Our target is a Lar family restriction alleviation protein from Clostridium.

The target sequence: MIWIECIKSIASTGKAGKCPYCGNINTDYAHVKVDNENGYLDVWCNECKKMGHISRVRINKEIKNVINLDEVHKVIPKYEITY

The starting binder: GISLKEFLDSDELVKKIVDIVKEIIKNNPNLSHSDVIKIKVAGLTFYLIPDAGGKYELIPRVRVPGSEEKAVMVIIDPNNLSADELKELLKENQ

Backbone model:
Amino acid sequence: MIWIECIKSIASTGKAGKCPYCGNINTDYAHVKVDNENGYLDVWCNECKKMGHISRVRINKEIKNVINLDEVHKVIPKYEITY
Amino acid sequence: GISLKEFLDSDELVKKIVDIVKEIIKNNPNLSHSDVIKIKVAGLTFYLIPDAGGKYELIPRVRVPGSEEKAVMVIIDPNNLSADELKELLKENQ
């Protein structure tokens, strides 16, 4: 999973950190809530236009950048999913 | 609408979702991950999300406990999807 360091950075600092492909910090993320306790995480680099997708993520009150499914089209870019 | 449990007990409704999903994918070959597609059948809502490798995530809206929202998120392959397989995937992930 090439995005693992970004995932760890989100959990520890609230920021996605460096892109695993180019090293650029122009990265972002969103947790998408699908029910009261669960969702998924998307993390992306705006320079490379690539993203990671992590399914079955727990959504609790401490999780940052949480959106609902109806908001995805305006928050999450149309980038290439990589693993 | 009906509950997911009631939906899964109907071969006709499950087959209808399979047919709709296949039709949508056939007609929209260039969808990206952020193109979240909403499908309504018998008052129940399903979200369809493109994933890598020609696969898709399918997410029925579920009430918990029975009436509360709870995610049932499955990965489907439209080239190898039947009503029986969809039933099994959704039952296993409840």

The structures and binding changes we discuss are all computed predictions rather than measurements.

## Design 1: Asp51Leu

Carrying Asp51Leu, the binder is predicted to attach to the target far more firmly. On the binder's second strand, Asp51 hydrogen-bonds to target Tyr83, whereas leucine rests against target His53. Elsewhere, binder His33, Ala52 and Glu57 gain contacts with target Asp42, Thr82 and Ser55, respectively. Leucine probably fits among these rings better than a carboxylate, which is costly to bury. This design becomes the parent, the one we mutate next.

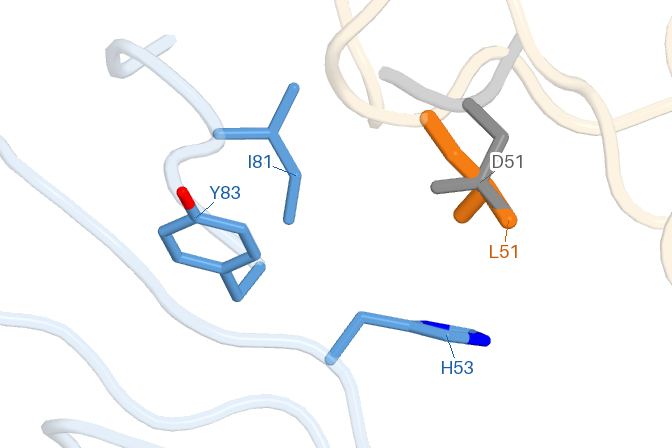
Asp51Leu, with the old side chain gray, the new one orange, and target His53, Ile81 and Tyr83 blue. In every panel, a dashed line is a polar contact in that particular model; some don't hold up in repeat predictions, and the text doesn't count them.

## Design 2: Ile49Met and Pro60Ala

Next come Ile49Met and Pro60Ala, and predicted binding improves. Methionine, on the second strand, lies against target Tyr40 just as isoleucine does. Position 60, on the third strand, has no lasting target contact either way. Removing proline might relax that strand, but the contacts don't explain the gain or assign credit. Both mutations join the parent.

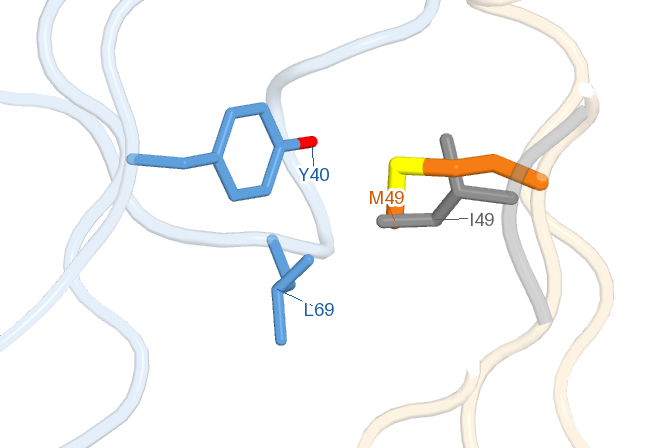
Ile49Met beside target Tyr40 and Leu69.

## Design 3: His33Lys

The thing to know about His33Lys is that it leaves the modelled binding about the same. This loop histidine hydrogen-bonds to target Asp42 and His53 and touches Met51 and Ile81. Lysine keeps all these partners, now with a salt bridge to Asp42. Either side chain apparently offers both a polar group and enough carbon surface. We keep histidine.

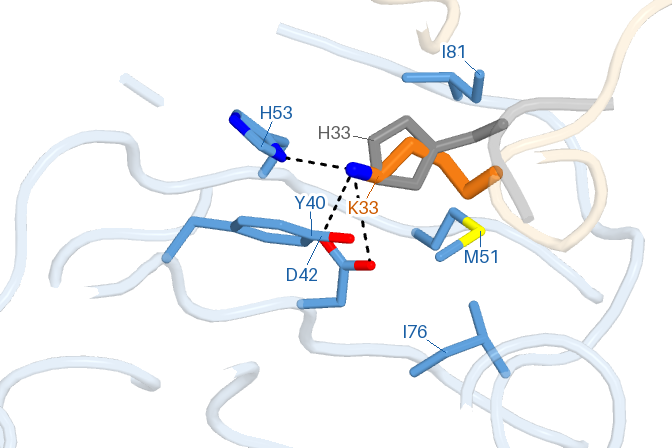
His33Lys amid target Tyr40, Asp42, Met51, His53, Ile76 and Ile81.

## Design 4: Ile59Leu and Ala71Tyr

For the variant with Ile59Leu and Ala71Tyr, predicted affinity falls relative to the parent. On the third strand, leucine abandons isoleucine's partners, target Val34 and Tyr40, for target Leu69. On the fourth, tyrosine keeps the backbone hydrogen bond to target Asp35 but loses alanine's packing there. Binder Met73 also leaves target Val34. Either mutation could be responsible, and we keep neither.

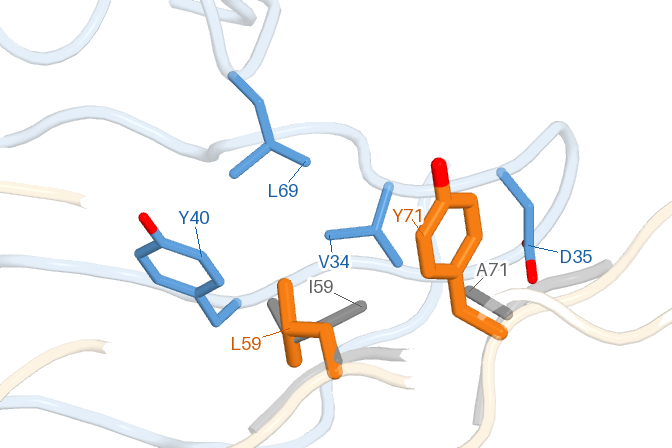
Ile59Leu and Ala71Tyr near target Val34, Asp35, Tyr40 and Leu69.

## Design 5: Ser32Ala and Asp35Ile

With Ser32Ala and Asp35Ile, we expect the binder to hold less firmly. Both loop positions still touch target Lys78, but isoleucine cannot form aspartate's salt bridge to it. That lost charge pairing is the likelier cause, although neither mutation is tested alone. The parent stands.

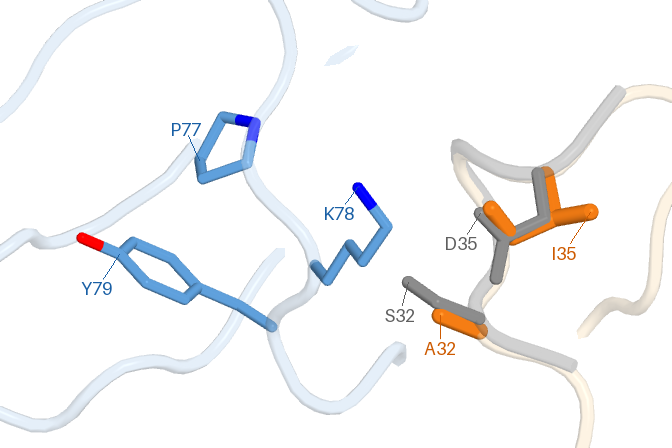
Ser32Ala and Asp35Ile beside target Pro77, Lys78 and Tyr79.

## Design 6: Ser67Asn and Glu69Arg

Now take Ser67Asn and Glu69Arg: computed binding holds. Both sit on the binder's fourth strand. Position 67 makes no sustained target contact, and position 69 only grazes the target, at Asp35 and Asn36 before and Asp35 after. Even reversing a charge seems to matter little at this fringe. Neither mutation is retained.

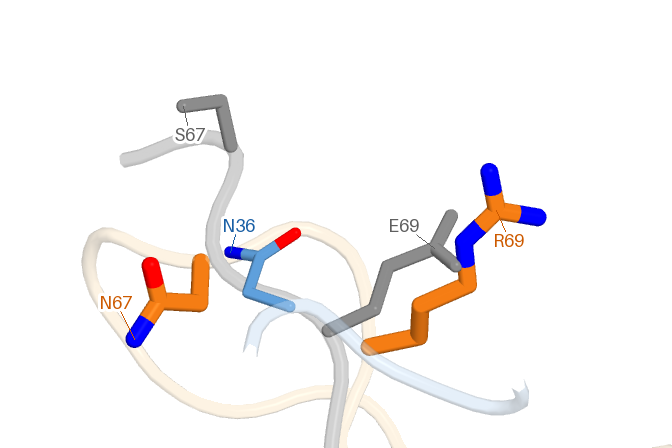
Ser67Asn and Glu69Arg, with target Asn36.

## Design 7: Ala71Arg

What matters about Ala71Arg is that it weakens the predicted interaction. Arginine still touches target Val34 and Asp35, but alanine's backbone hydrogen bond to Asp35 disappears. A positive charge near an aspartate sounds attractive, yet no salt bridge forms. Considering the earlier tyrosine too, we might infer that bulk hinders close approach here. Alanine stays.

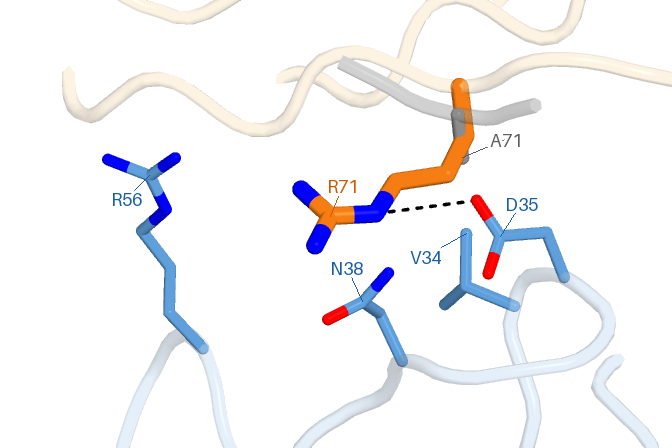
Ala71Arg near target Val34, Asp35, Asn38 and Arg56.

## Design 8: Glu57His

For the Glu57His variant, modelled affinity drops below the parent's. From the third strand, glutamate hydrogen-bonds to target His53 and Ser55. Histidine keeps the His53 bond but merely leans against Ser55 and Tyr40. Binder Ala52 also loses target Thr82, and binder Met73 loses target Gly39 and Tyr40. A flexible carboxylate probably bridges the polar partners better than a ring, so we keep glutamate.

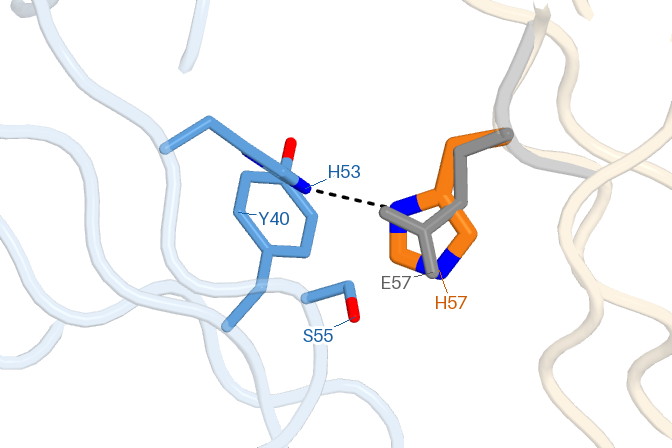
Glu57His facing target Tyr40, His53 and Ser55.

## Design 9: Met49Ile and Arg61Met

Carrying Met49Ile and Arg61Met, the binder should attach about as firmly, by prediction. The restored isoleucine still meets target Tyr40. On the third strand, Met61 only brushes target Val34, giving up arginine's hydrogen bond to that backbone, and binder Ile59 loses Val34 too. Unless the mutations offset each other, neither Met49 nor that bond is essential. The parent is unchanged.

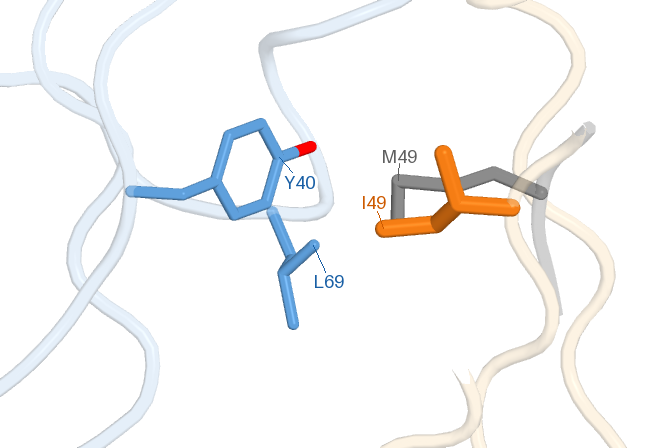
Met49Ile beside target Tyr40 and Leu69.

## Design 10: Lys38Thr and Arg61Lys

We turn to Lys38Thr and Arg61Lys, and predicted binding is steady. Position 38, on the binder's first strand, has no persistent target contact with either residue. Lys61 reproduces arginine's hydrogen bond to the target Val34 backbone, as another long donor reasonably might. Binder Asn93 loses some packing against target Arg56, without evident cost. Neither mutation goes forward.

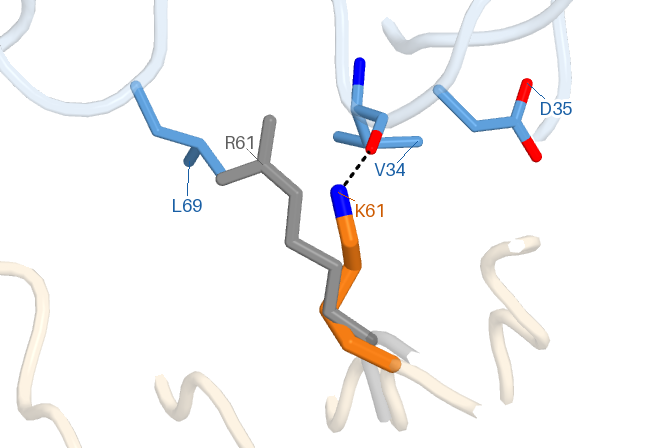
Arg61Lys near target Val34, Asp35 and Leu69.

## Design 11: Leu51Tyr

The point about Leu51Tyr is that it greatly weakens the computed interaction. In the parent, leucine nestles against target His53 and Tyr83. Tyrosine keeps His53 but exchanges Tyr83 for Ile81, while neighboring binder Ala52 loses target Thr82. The larger, hydroxyl-bearing ring probably fits poorly and unsettles this stretch of strand. Leucine stays.

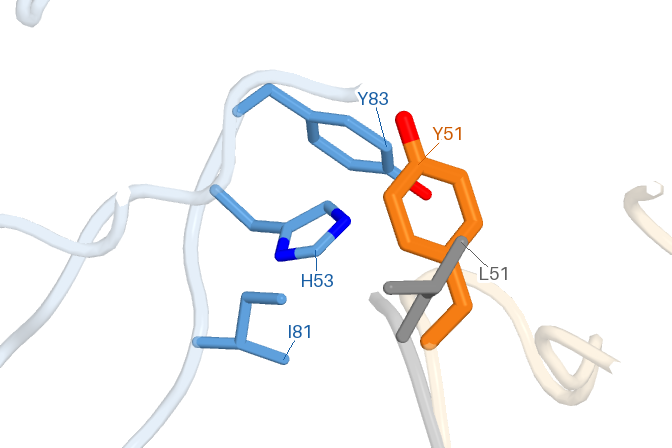
Leu51Tyr among target His53, Ile81 and Tyr83.

## Design 12: Arg61Phe

For the Arg61Phe variant, predicted affinity stays level. Phenylalanine replaces the hydrogen bond to the target Val34 backbone with nonpolar contact at the same residue. Binder Ile59 loses Val34, and binder Asn93 loses packing against target Arg56. Position 61 appears to tolerate quite different chemistries, and we leave it as arginine.

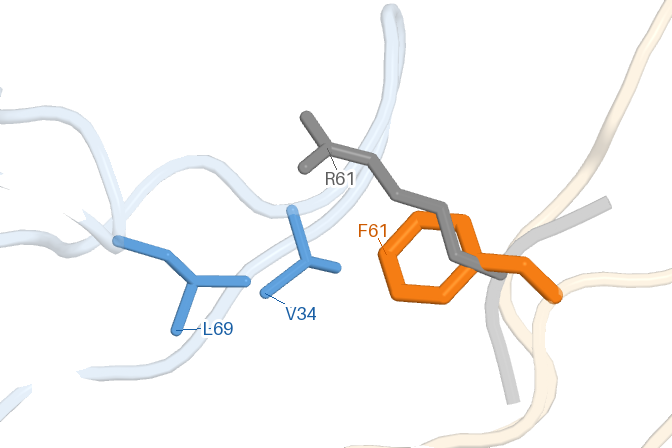
Arg61Phe beside target Val34 and Leu69.

## Design 13: Ile59Thr and Glu69Arg

With Ile59Thr and Glu69Arg, the binder is expected to grip far less firmly. The smaller, polar threonine loses isoleucine's contacts with target Val34 and Tyr40, while position 69 remains peripheral. Binder Met49 gains target His53, but binder Val36 and Met73 lose target Val72 and Tyr40, respectively. Since Glu69Arg is tolerated in design 6, suspicion falls on threonine. We discard both.

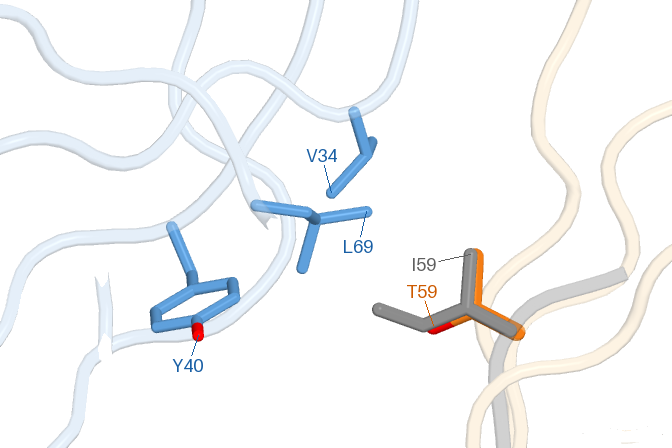
Ile59Thr near target Val34, Tyr40 and Leu69.

## Design 14: Ser34Ile

Here the mutation is Ser34Ile, and modelled binding holds. This loop serine hydrogen-bonds to the backbone of target Ile76 and Pro77. Isoleucine instead spreads against target Val72, Ile76, Pro77 and Lys78, while binder Val36 loses Val72. Added nonpolar contact seems to balance the losses. Serine remains.

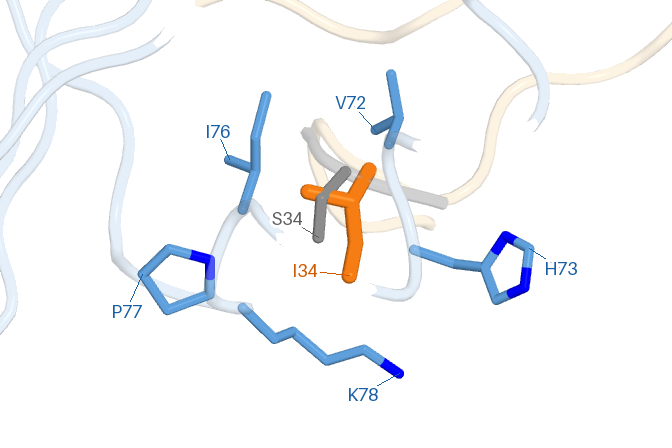
Ser34Ile beside target Val72, His73, Ile76, Pro77 and Lys78.

## Design 15: Tyr47Val and Leu51Phe

The thing about Tyr47Val and Leu51Phe is that together they weaken the predicted interaction. On the second strand, valine keeps tyrosine's contact with target Leu69. Phenylalanine keeps target His53 and Tyr83 and adds Ile81. Binder Arg61 gains target Leu69, while binder Met73 loses target Tyr40. A ring may again crowd position 51, but shrinking position 47 could also contribute. Neither is kept.

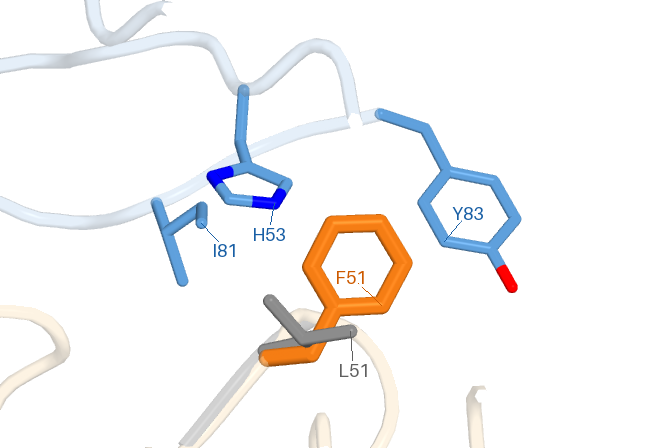
Leu51Phe among target His53, Ile81 and Tyr83.

## Design 16: Tyr47Met and Ile59Thr

For the variant with Tyr47Met and Ile59Thr, computed affinity falls sharply. Methionine still reaches target Leu69, but threonine loses target Tyr40 and scarcely meets Val34. The surrounding shifts repeat those of design 13, which points toward the shared threonine and its reduced hydrophobic surface, without clearing methionine. The parent stands.

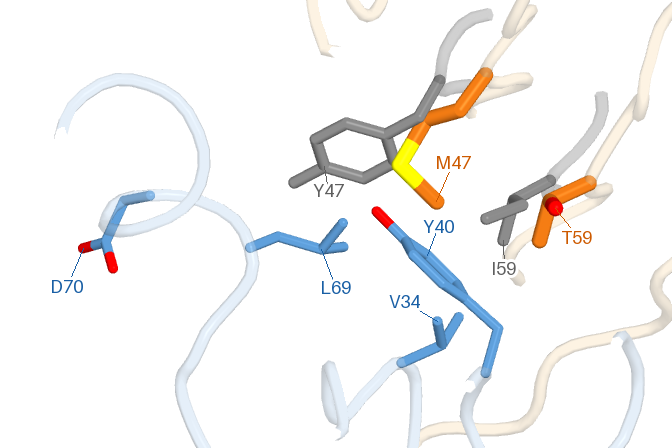
Tyr47Met and Ile59Thr near target Val34, Tyr40, Leu69 and Asp70.

## Design 17: Arg61Lys and Asn93His

Carrying Arg61Lys and Asn93His, the binder is predicted to attach with about equal firmness. Lysine again preserves the hydrogen bond to the target Val34 backbone. In the binder's third helix, histidine stays against target Arg56 but loses asparagine's hydrogen bond to it, suggesting that bond contributes little. Neither mutation is adopted.

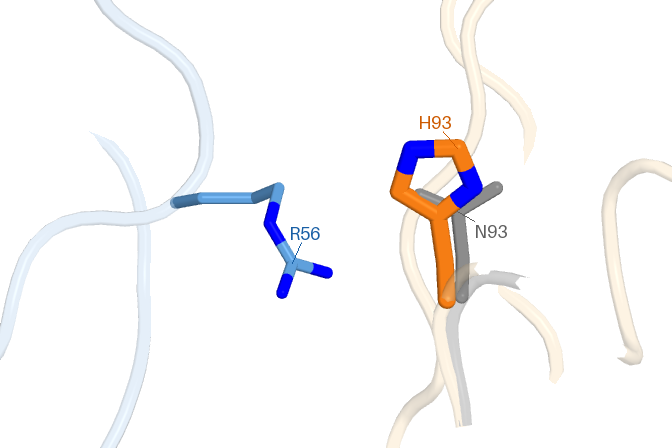
Asn93His beside target Arg56.

## What the target wants

The best overall is design 2, carrying Ile49Met, Asp51Leu and Pro60Ala, with a confidently modelled interface and far better predicted binding than the start.

Its sequence: GISLKEFLDSDELVKKIVDIVKEIIKNNPNLSHSDVIKIKVAGLTFYLMPLAGGKYELIARVRVPGSEEKAVMVIIDPNNLSADELKELLKENQ

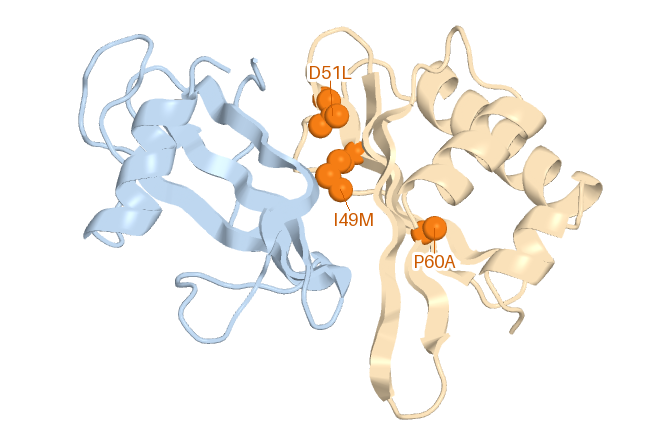
The final complex, with the target pale blue, the binder pale orange, and side chains that differ from the start as orange spheres.

The predictions favor medium-sized aliphatic side chains on the binder's strands: leucine at 51 against target His53 and Tyr83, isoleucine at 59 against target Val34 and Tyr40, and methionine or isoleucine at 49 against Tyr40. They favor a small residue at binder position 71, whose backbone bonds to target Asp35. Ala60 and Tyr47 are worth retaining in the binder, though neither is tested alone.

Among polar contacts, they favor binder Glu57 bridging target His53 and Ser55, histidine or lysine at binder position 33 facing target Asp42, and probably binder Asp35 paired with target Lys78. Binder positions 34, 38, 61, 67, 69 and 93 tolerate the substitutions tried.

They argue against aspartate or tyrosine at binder position 51, histidine at 57 and arginine at 71. From paired mutations, they also caution against phenylalanine at 51, tyrosine at 71, and leucine or especially threonine at 59.